Engineer: The target is the ribonuclease P protein component of Buchnera aphidicola, possibly one domain of it: MIFENSNSLVKNTFSLQKKKKIINLVEFDYVFQQPKIVKNLYFTLFSRKNFLNYSRLGILVNKKNIKYAYCRNYIKRIIKEKFRIYQHQLLFLDFIIVVKKIIVFKKKKFIKNLEELWFFSYNFLLD
The starting binder is a nanobody of 113 residues, numbered here straight along the chain: EVQLVESGGGVVQPGGSLRLSCVASRIIFNIDIMAWYRQTPGNQRDWLATIIDEGFINYADSVKGRFTVSRDNAKNTVYLQMNSLRPEDTALYYCRDLLRDYWGQGTLVTVSS

Computed backbone of the complex, before any changes:
């Protein structure tokens, strides 16, 4: 699994190296070629069906939207933990999750909005 | 009826620059998630860049550092500034509203000596 670094909105990693940044790397060009898009209060989710036997995840957390690095890292950790929990229901999907500006962070509401997105993406999977 | 209209294409020498515009008219008052694509004959459309809210812009590796996307929400317009153009950049260029899945008609860019 490969993490995106927290500080740059233009940085992403397509590296095949397995010793750092541990999450399956999403290919942005693949998803952006033909995305399905859902939005809510906290997130914009881009998704696309893949032909792999696993899901891939990219997380975009911009310093402009979330000022402090420890907040960005905390947010990324929450998203990754929920992805790991739900990944068996999300097979064959690539995701790019964009975190919007958050004025007041409430963990319970944040998690609820995240789960709501994956419910919507699961419905789009019904092909 | 929704229309996206690209303009600014033309013929330019290698190393030159062009600025493409994409104007959203009629029903689309507020552009949101917008992207640029290009297409050469016999190939599928290739993604070039996506602009997501004014704080997120992603570029394909093939154009990173040479192309810049910007937007003017008051004019409902997205721009693609193309610098250091190469012959392989010759293509029909499209803008797309990603949320509504609307495409423009395209504007032709030709890079030749």
């Amino acid at each position: 699994m490969i993490f995106e670094n927290s500080n740059s909105l233009v940085k992403n990693t397509f590296s095949l190296q397995k010793k750092k940044k541990i999450i399956n790397l999403v290919e942005f060009d693949y998803v952006f070629q033909q995305p399905k898009i859902v939005k809510n209060l906290y997130f914009t989710l881009f998704s696309r069906k893949n032909f792999l036997n696993y899901s891939r995840l990219g997380i975009l957390v911009n310093k402009k939207n979330i000022k402090y690095a420890y907040c960005r890292n905390y947010i990324k950790r929450i998203i990754k933990e929920k992805f790991r929990i739900y990944q068996h229901q999300l097979l064959f999907l690539d995701f790019i999750i964009v975190v919007k500006k958050i004025i007041v962070f409430k963990k319970k509401k944040f998690i609820k909005n995240l789960e709501e997105l994956w419910f919507f993406s699961y419905n789009f999977l019904l092909d | 009826e929704v229309q996206l209209v690209e303009s600014g294409g033309g013929v330019v020498q290698p190393g030159g620059s062009l600025r493409l515009s994409c104007v959203a008219s009629r029903i689309i008052f507020n552009i949101d998630i917008m992207a640029w694509y290009r297409q050469t004959p016999g190939n599928q459309r290739d993604w070039l860049a996506t602009i997501i809210d004014e704080g997120f812009i992603n570029y394909a590796d093939s154009v990173k550092g040479r192309f810049t996307v910007s937007r003017d929400n008051a004019k409902n317009t997205v721009y693609l500034q193309m610098n250091s153009l190469r012959p392989e950049d010759t293509a029909l260029y499209y803008c797309r509203d990603l949320l509504r899945d609307y495409w423009g008609q395209g504007t032709l860019v030709t890079v030749s000596s």
Where do the two meet?

Analyst: On the target, the site combines helix residues Phe28, Asp29, Phe32 and Gln33, strand residues including Ile37, Lys39, Thr44, Phe46, Leu60 and Val98, and loop residues such as Pro35, Asn62 and Lys64. It is a greasy patch edged with polar groups and lysines. The binder covers it with all three CDR loops plus framework residues Tyr37, Arg45 and Trp47, which hold Phe32 and Gln33. Everything here, structures and binding effects alike, is computed from models and has not been tested by experiment.

Engineer: Trial 1 makes four mutations to the starting design, which is the first parent: serine in place of Phe29 in CDR1, and in CDR2 proline in place of Ile52, asparagine in place of Phe56 and lysine in place of Ile57. What happens?

Analyst: Predicted binding is much weaker, so the parent stays. In the parent, Ile52 touches the target's Phe46 and Val98, and Phe56 covers Leu60, Val61, Asn62 and Val98; Phe29 and Ile57 have no steady contact. The model finds no reliable placement for the variant, so there are no new contacts to read. Losing greasy contact and adding a positive charge near lysines may both hurt, but the four mutations cannot be separated.

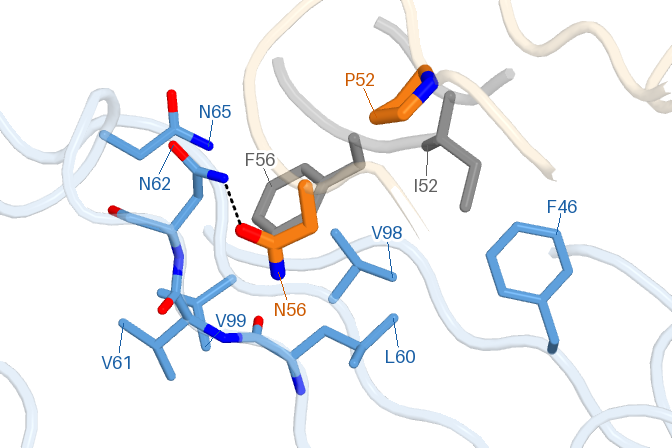
Asparagine in place of Phe56 and proline in place of Ile52, with old side chains in gray, new ones in orange and target residues, including Phe46, Leu60 and Val98, in blue. In every panel, a dashed line is a polar contact in that particular model; some don't hold up in repeat predictions, and the text doesn't count them.

Engineer: Trial 2 also makes four: serine in place of Phe29, threonine in place of Ile31, isoleucine in place of Thr50 and asparagine in place of Phe56. The first two are in CDR1, the others in CDR2.

Analyst: Predicted binding is stronger, and this design becomes the parent. Residue 50 touched only the target's Phe32; as isoleucine it reaches Phe46 too. The backbone of Thr31 now hydrogen-bonds to Lys39, while the salt bridge from the binder's Asp32 to that lysine is lost. Asn56 gives up Leu60 and Val61 but hydrogen-bonds to Asn62. Ser29, like Phe29, makes no steady contact. A greasier residue 50 suits two phenylalanines, though the gain belongs to the group.

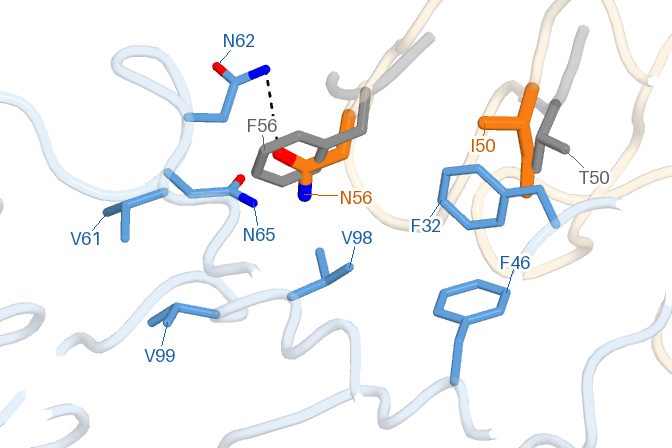
Asparagine in place of Phe56 and isoleucine in place of Thr50, near the target's Phe32, Phe46, Asn62 and Val98.

Engineer: Trial 3 is a single mutation in CDR2, valine in place of Ile52. Does the size of that side chain matter?

Analyst: Hardly: predicted binding is about the same, and the parent stays. Ile52 lies against the target's Phe46 and Val98. Valine keeps both and adds Thr44. Both side chains are greasy and branched, which probably explains why the swap is tolerated.

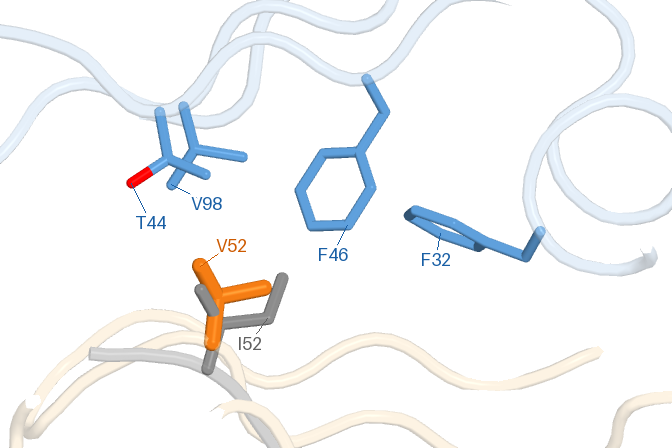
Valine in place of Ile52, with the target's Phe32, Thr44, Phe46 and Val98.

Engineer: Trial 4 moves to CDR3, with serine in place of Leu98.

Analyst: Predicted binding is essentially unchanged, so the parent is kept. Leu98 sits against Pro35 and Ile37 of the target, whereas Ser98 only grazes Ile37. Elsewhere, the binder's Ile52 gains Phe32 and its Asn58 loses Phe28. The small, polar serine gives up greasy contact at little apparent cost, perhaps because Leu98 was contributing little.

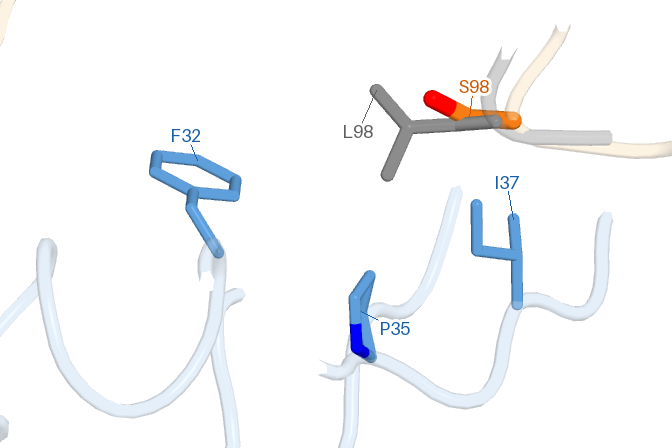
Serine in place of Leu98, with the target's Phe32, Pro35 and Ile37.

Engineer: Trial 5 returns to CDR2: arginine in place of Asn56.

Analyst: Predicted binding is much weaker, and the parent stands. Asn56 hydrogen-bonds to the target's Asn62 and also touches Val98. With arginine, the model settles on no dependable pose, so the new contacts are unknown. A likely reason is charge: arginine is positive, and the target has lysines nearby.

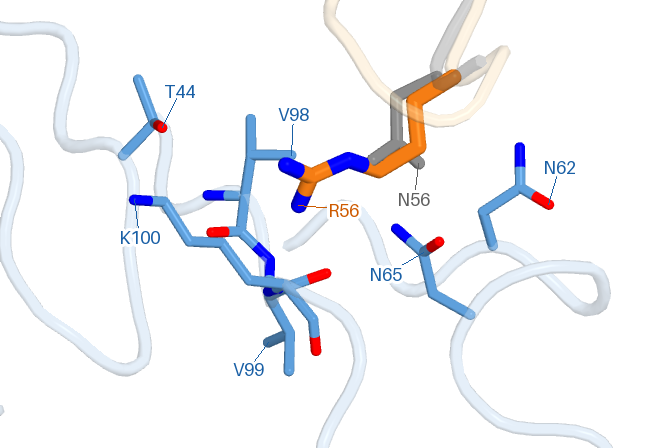
Arginine in place of Asn56, laid onto the earlier design's pose, with the target's Asn62, Val98 and Lys100 among the residues drawn.

Engineer: Trial 6 puts phenylalanine in place of Asn56, restoring the residue the starting design had there.

Analyst: It makes no real difference to predicted binding, and the parent remains. Phe56 swaps the hydrogen bond to the target's Asn62 for contact with Leu60, while still touching Asn62 and Val98. The backbone hydrogen bond from the binder's Gly55 to Asn62 disappears. Greasy and polar contacts seem to balance out here, which also suggests that asparagine at 56 was not the main source of the gain in trial 2.

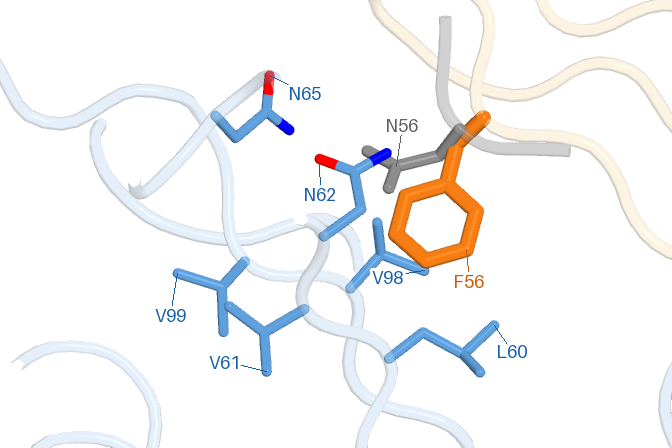
Phenylalanine in place of Asn56, with the target's Leu60, Asn62 and Val98 among the residues drawn.

Engineer: Trial 7 goes back to CDR3, with tryptophan in place of Leu98.

Analyst: Much weaker predicted binding, so the parent is unchanged. Leu98 touches the target's Pro35 and Ile37, but the tryptophan variant has no trustworthy pose to compare. Tryptophan is far larger than leucine, and the likeliest explanation is that this spot has no room for it.

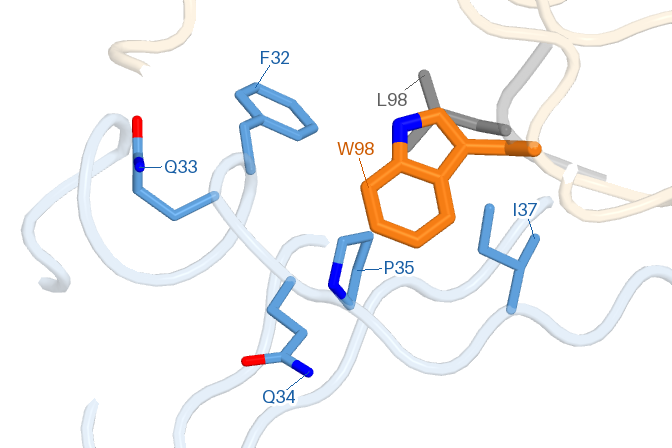
Tryptophan in place of Leu98, with the target's Phe32, Gln33, Pro35 and Ile37 among the residues drawn.

Engineer: Trial 8 is in CDR1: phenylalanine in place of Ile33.

Analyst: Predicted binding is weaker, and the parent stays. Ile33 rests on the target's Ile37 and Phe46. Phe33 keeps Phe46 and picks up Thr44, but loses Ile37. The backbone hydrogen bond from the binder's Thr31 to Lys39 goes as well, although Ile52 gains Phe32. The bulkier ring probably disturbs its surroundings more than its new contact repays.

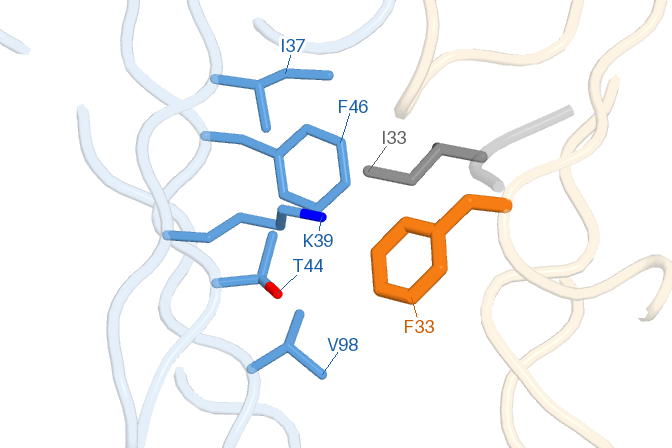
Phenylalanine in place of Ile33, with the target's Ile37, Lys39, Thr44 and Phe46 among the residues drawn.

Engineer: Trial 9 tests leucine in place of Asn58, at the far end of CDR2.

Analyst: Predicted binding is stronger, and the leucine variant becomes the parent. Asn58 lies against the target's Phe28; Leu58 is modelled against Leu60 instead. A greasy side chain probably suits these greasy neighbors better than a polar one. As the only mutation, it can take the credit.

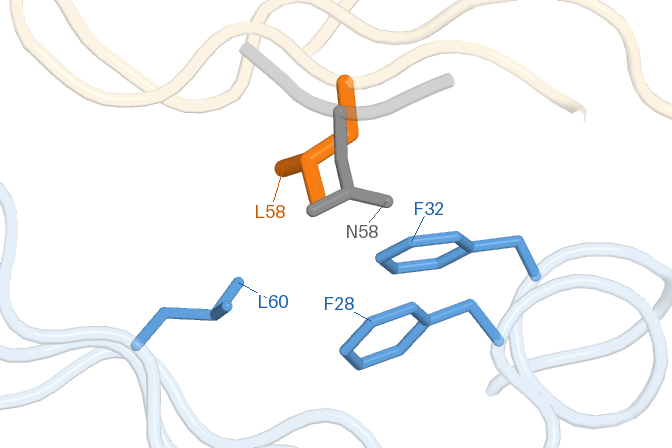
Leucine in place of Asn58, with the target's Phe28, Phe32 and Leu60.

Engineer: From that parent, trial 10 puts tyrosine in place of Asp53 in CDR2.

Analyst: Predicted binding is much weaker, so the parent holds. Asp53 makes only slight contact with the target's Asn65 and Val98. Tyr53 touches Lys39, Thr44, Val98 and Lys100 and hydrogen-bonds to Thr44, while the binder's Asn56 trades Val98 for Asn62. More contacts with a worse result means the contacts do not explain it. Losing a negative charge near lysines is one possible factor.

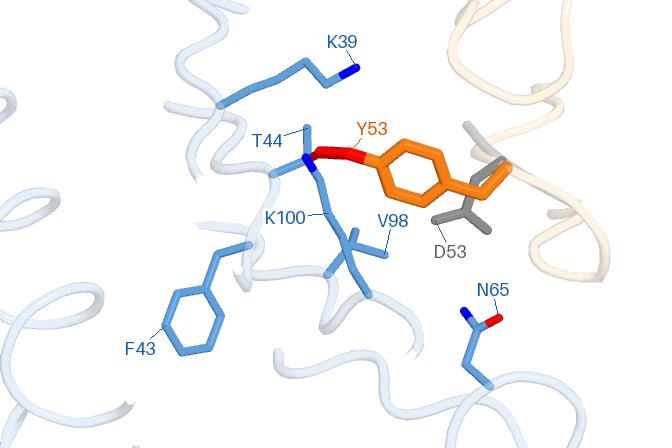
Tyrosine in place of Asp53, with the target's Lys39, Thr44, Val98 and Lys100 among the residues drawn.

Engineer: Trial 11 is a subtle one, leucine in place of Ile50.

Analyst: Even so, predicted binding is weaker, and the parent is retained. Ile50 touches both Phe32 and Phe46 of the target, while Leu50 keeps only Phe32. The two side chains are equally greasy, so the lost contact with Phe46 is the likely reason.

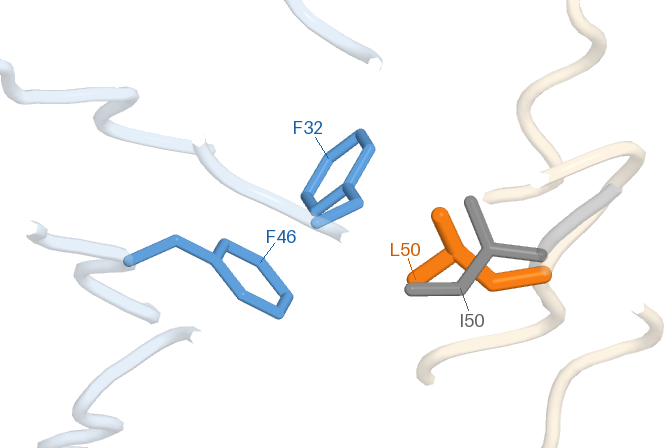
Leucine in place of Ile50, with the target's Phe32 and Phe46.

Engineer: Trial 12 repeats arginine in place of Asn56, now with Leu58 alongside.

Analyst: Again, predicted binding is much weaker, and the parent stays. In this parent Asn56 touches only the target's Val98, and the arginine variant once more lacks a pose worth reading. Positive charge near the lysines remains the simplest inference.

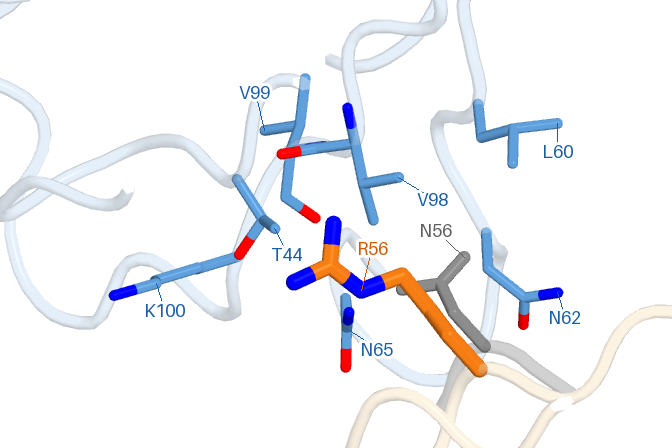
Arginine in place of Asn56, laid onto the earlier design's pose, with the target's Leu60, Asn62, Val98 and Lys100 among the residues drawn.

Engineer: Trial 13 places proline in place of Leu99 in CDR3.

Analyst: Predicted binding is about level, so the parent does not change. Leu99 touches the target's Ile37 and Lys39; Pro99 keeps only Ile37. The binder's Ile33 picks up contact with Lys39, which may offset the loss.

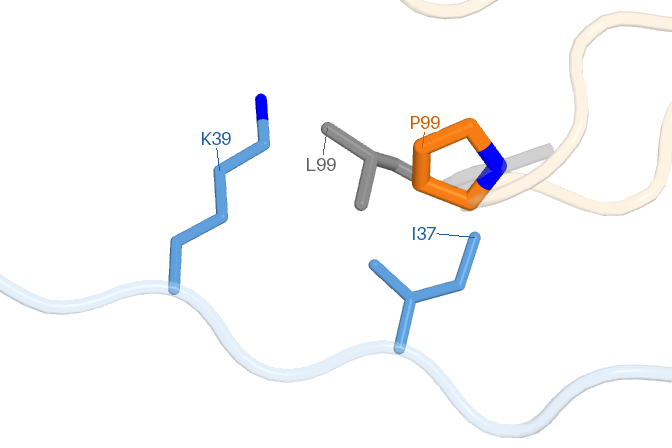
Proline in place of Leu99, with the target's Ile37 and Lys39.

Engineer: Trial 14 makes the same kind of swap next door: proline in place of Leu98.

Analyst: Here predicted binding is stronger, and this variant becomes the parent. Leu98 touches Ile37 of the target in the previous parent, and Pro98 does the same. The listed contacts therefore do not explain the gain.

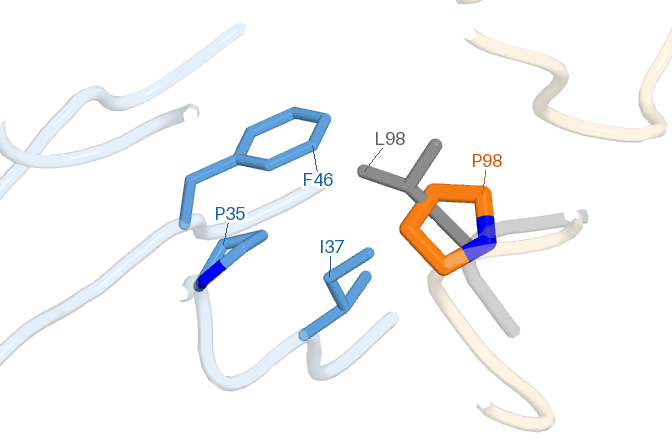
Proline in place of Leu98, with the target's Pro35, Ile37 and Phe46.

Engineer: Trial 15 revisits valine in place of Ile52, in this newer parent.

Analyst: As before, predicted binding barely moves, and the parent stays. Valine keeps the target's Phe46 and Val98 and adds Thr44. Either greasy side chain seems to serve.

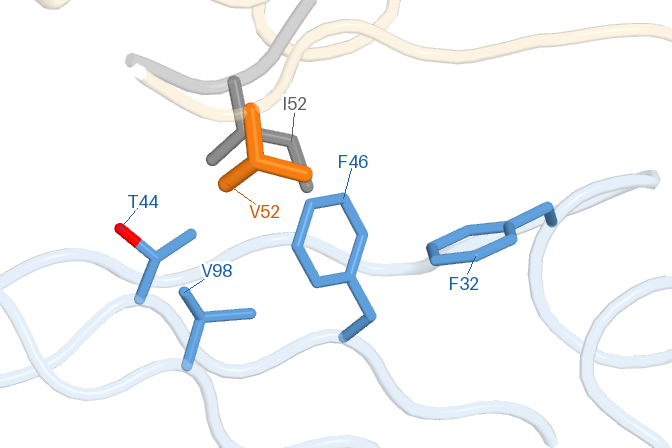
Valine in place of Ile52, with the target's Phe32, Thr44, Phe46 and Val98.

Engineer: Trial 16 is in CDR1, with asparagine in place of Thr31.

Analyst: No meaningful change in predicted binding, so the parent is kept. Residue 31 hydrogen-bonds to the target's Lys39 through its backbone, before and after. That probably makes the side chain less important.

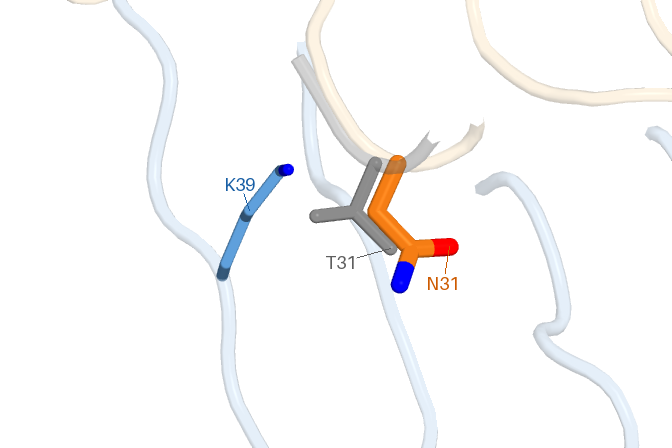
Asparagine in place of Thr31, with the target's Lys39.

Engineer: Which design is the best overall?

Analyst: The parent from trial 14, whose predicted binding is much stronger than the starting design's. The model is confident of its interface, though that is not proof of binding. Its sequence is: EVQLVESGGGVVQPGGSLRLSCVASRIISNTDIMAWYRQTPGNQRDWLAIIIDEGNILYADSVKGRFTVSRDNAKNTVYLQMNSLRPEDTALYYCRDPLRDYWGQGTLVTVSS

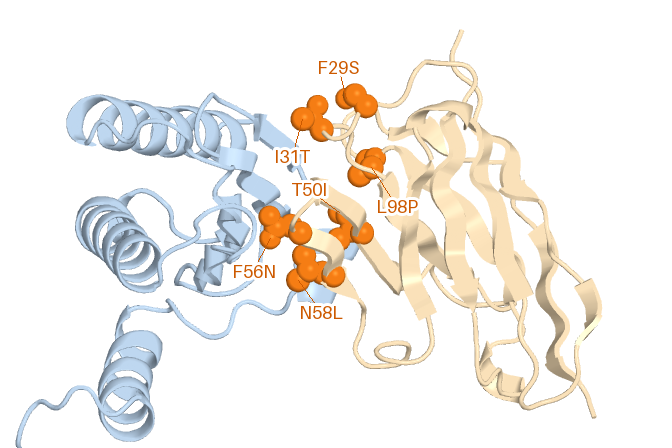
The whole final complex, with the target in pale blue, the binder in pale orange and the side chains that differ from the start as orange spheres.

Engineer: So what does this target want from a binder?

Analyst: The predictions favor a greasy center. Isoleucine at 50 reaches the target's Phe32 and Phe46, and leucine there is weaker, though isoleucine arrived with other mutations. Isoleucine at 33 is preferred to phenylalanine, and 52 accepts isoleucine or valine. Leucine at 58 is favored over asparagine, and in the final model it touches Phe28, Phe32 and Leu60.

In CDR3, the predictions favor proline at 98, treat serine and leucine there alike, and disfavor bulky tryptophan. Position 99 takes leucine or proline.

At the edge, 56 tolerates asparagine or phenylalanine but not arginine, and Asp53 is better kept than replaced by tyrosine. Added positive charge near the target's lysines looks risky. Residue 31 works through its backbone, so threonine and asparagine do equally well. Tyr37, Arg45 and Trp47 hold the target's helix end throughout, but no trial changes them, so their importance is presumed, not shown.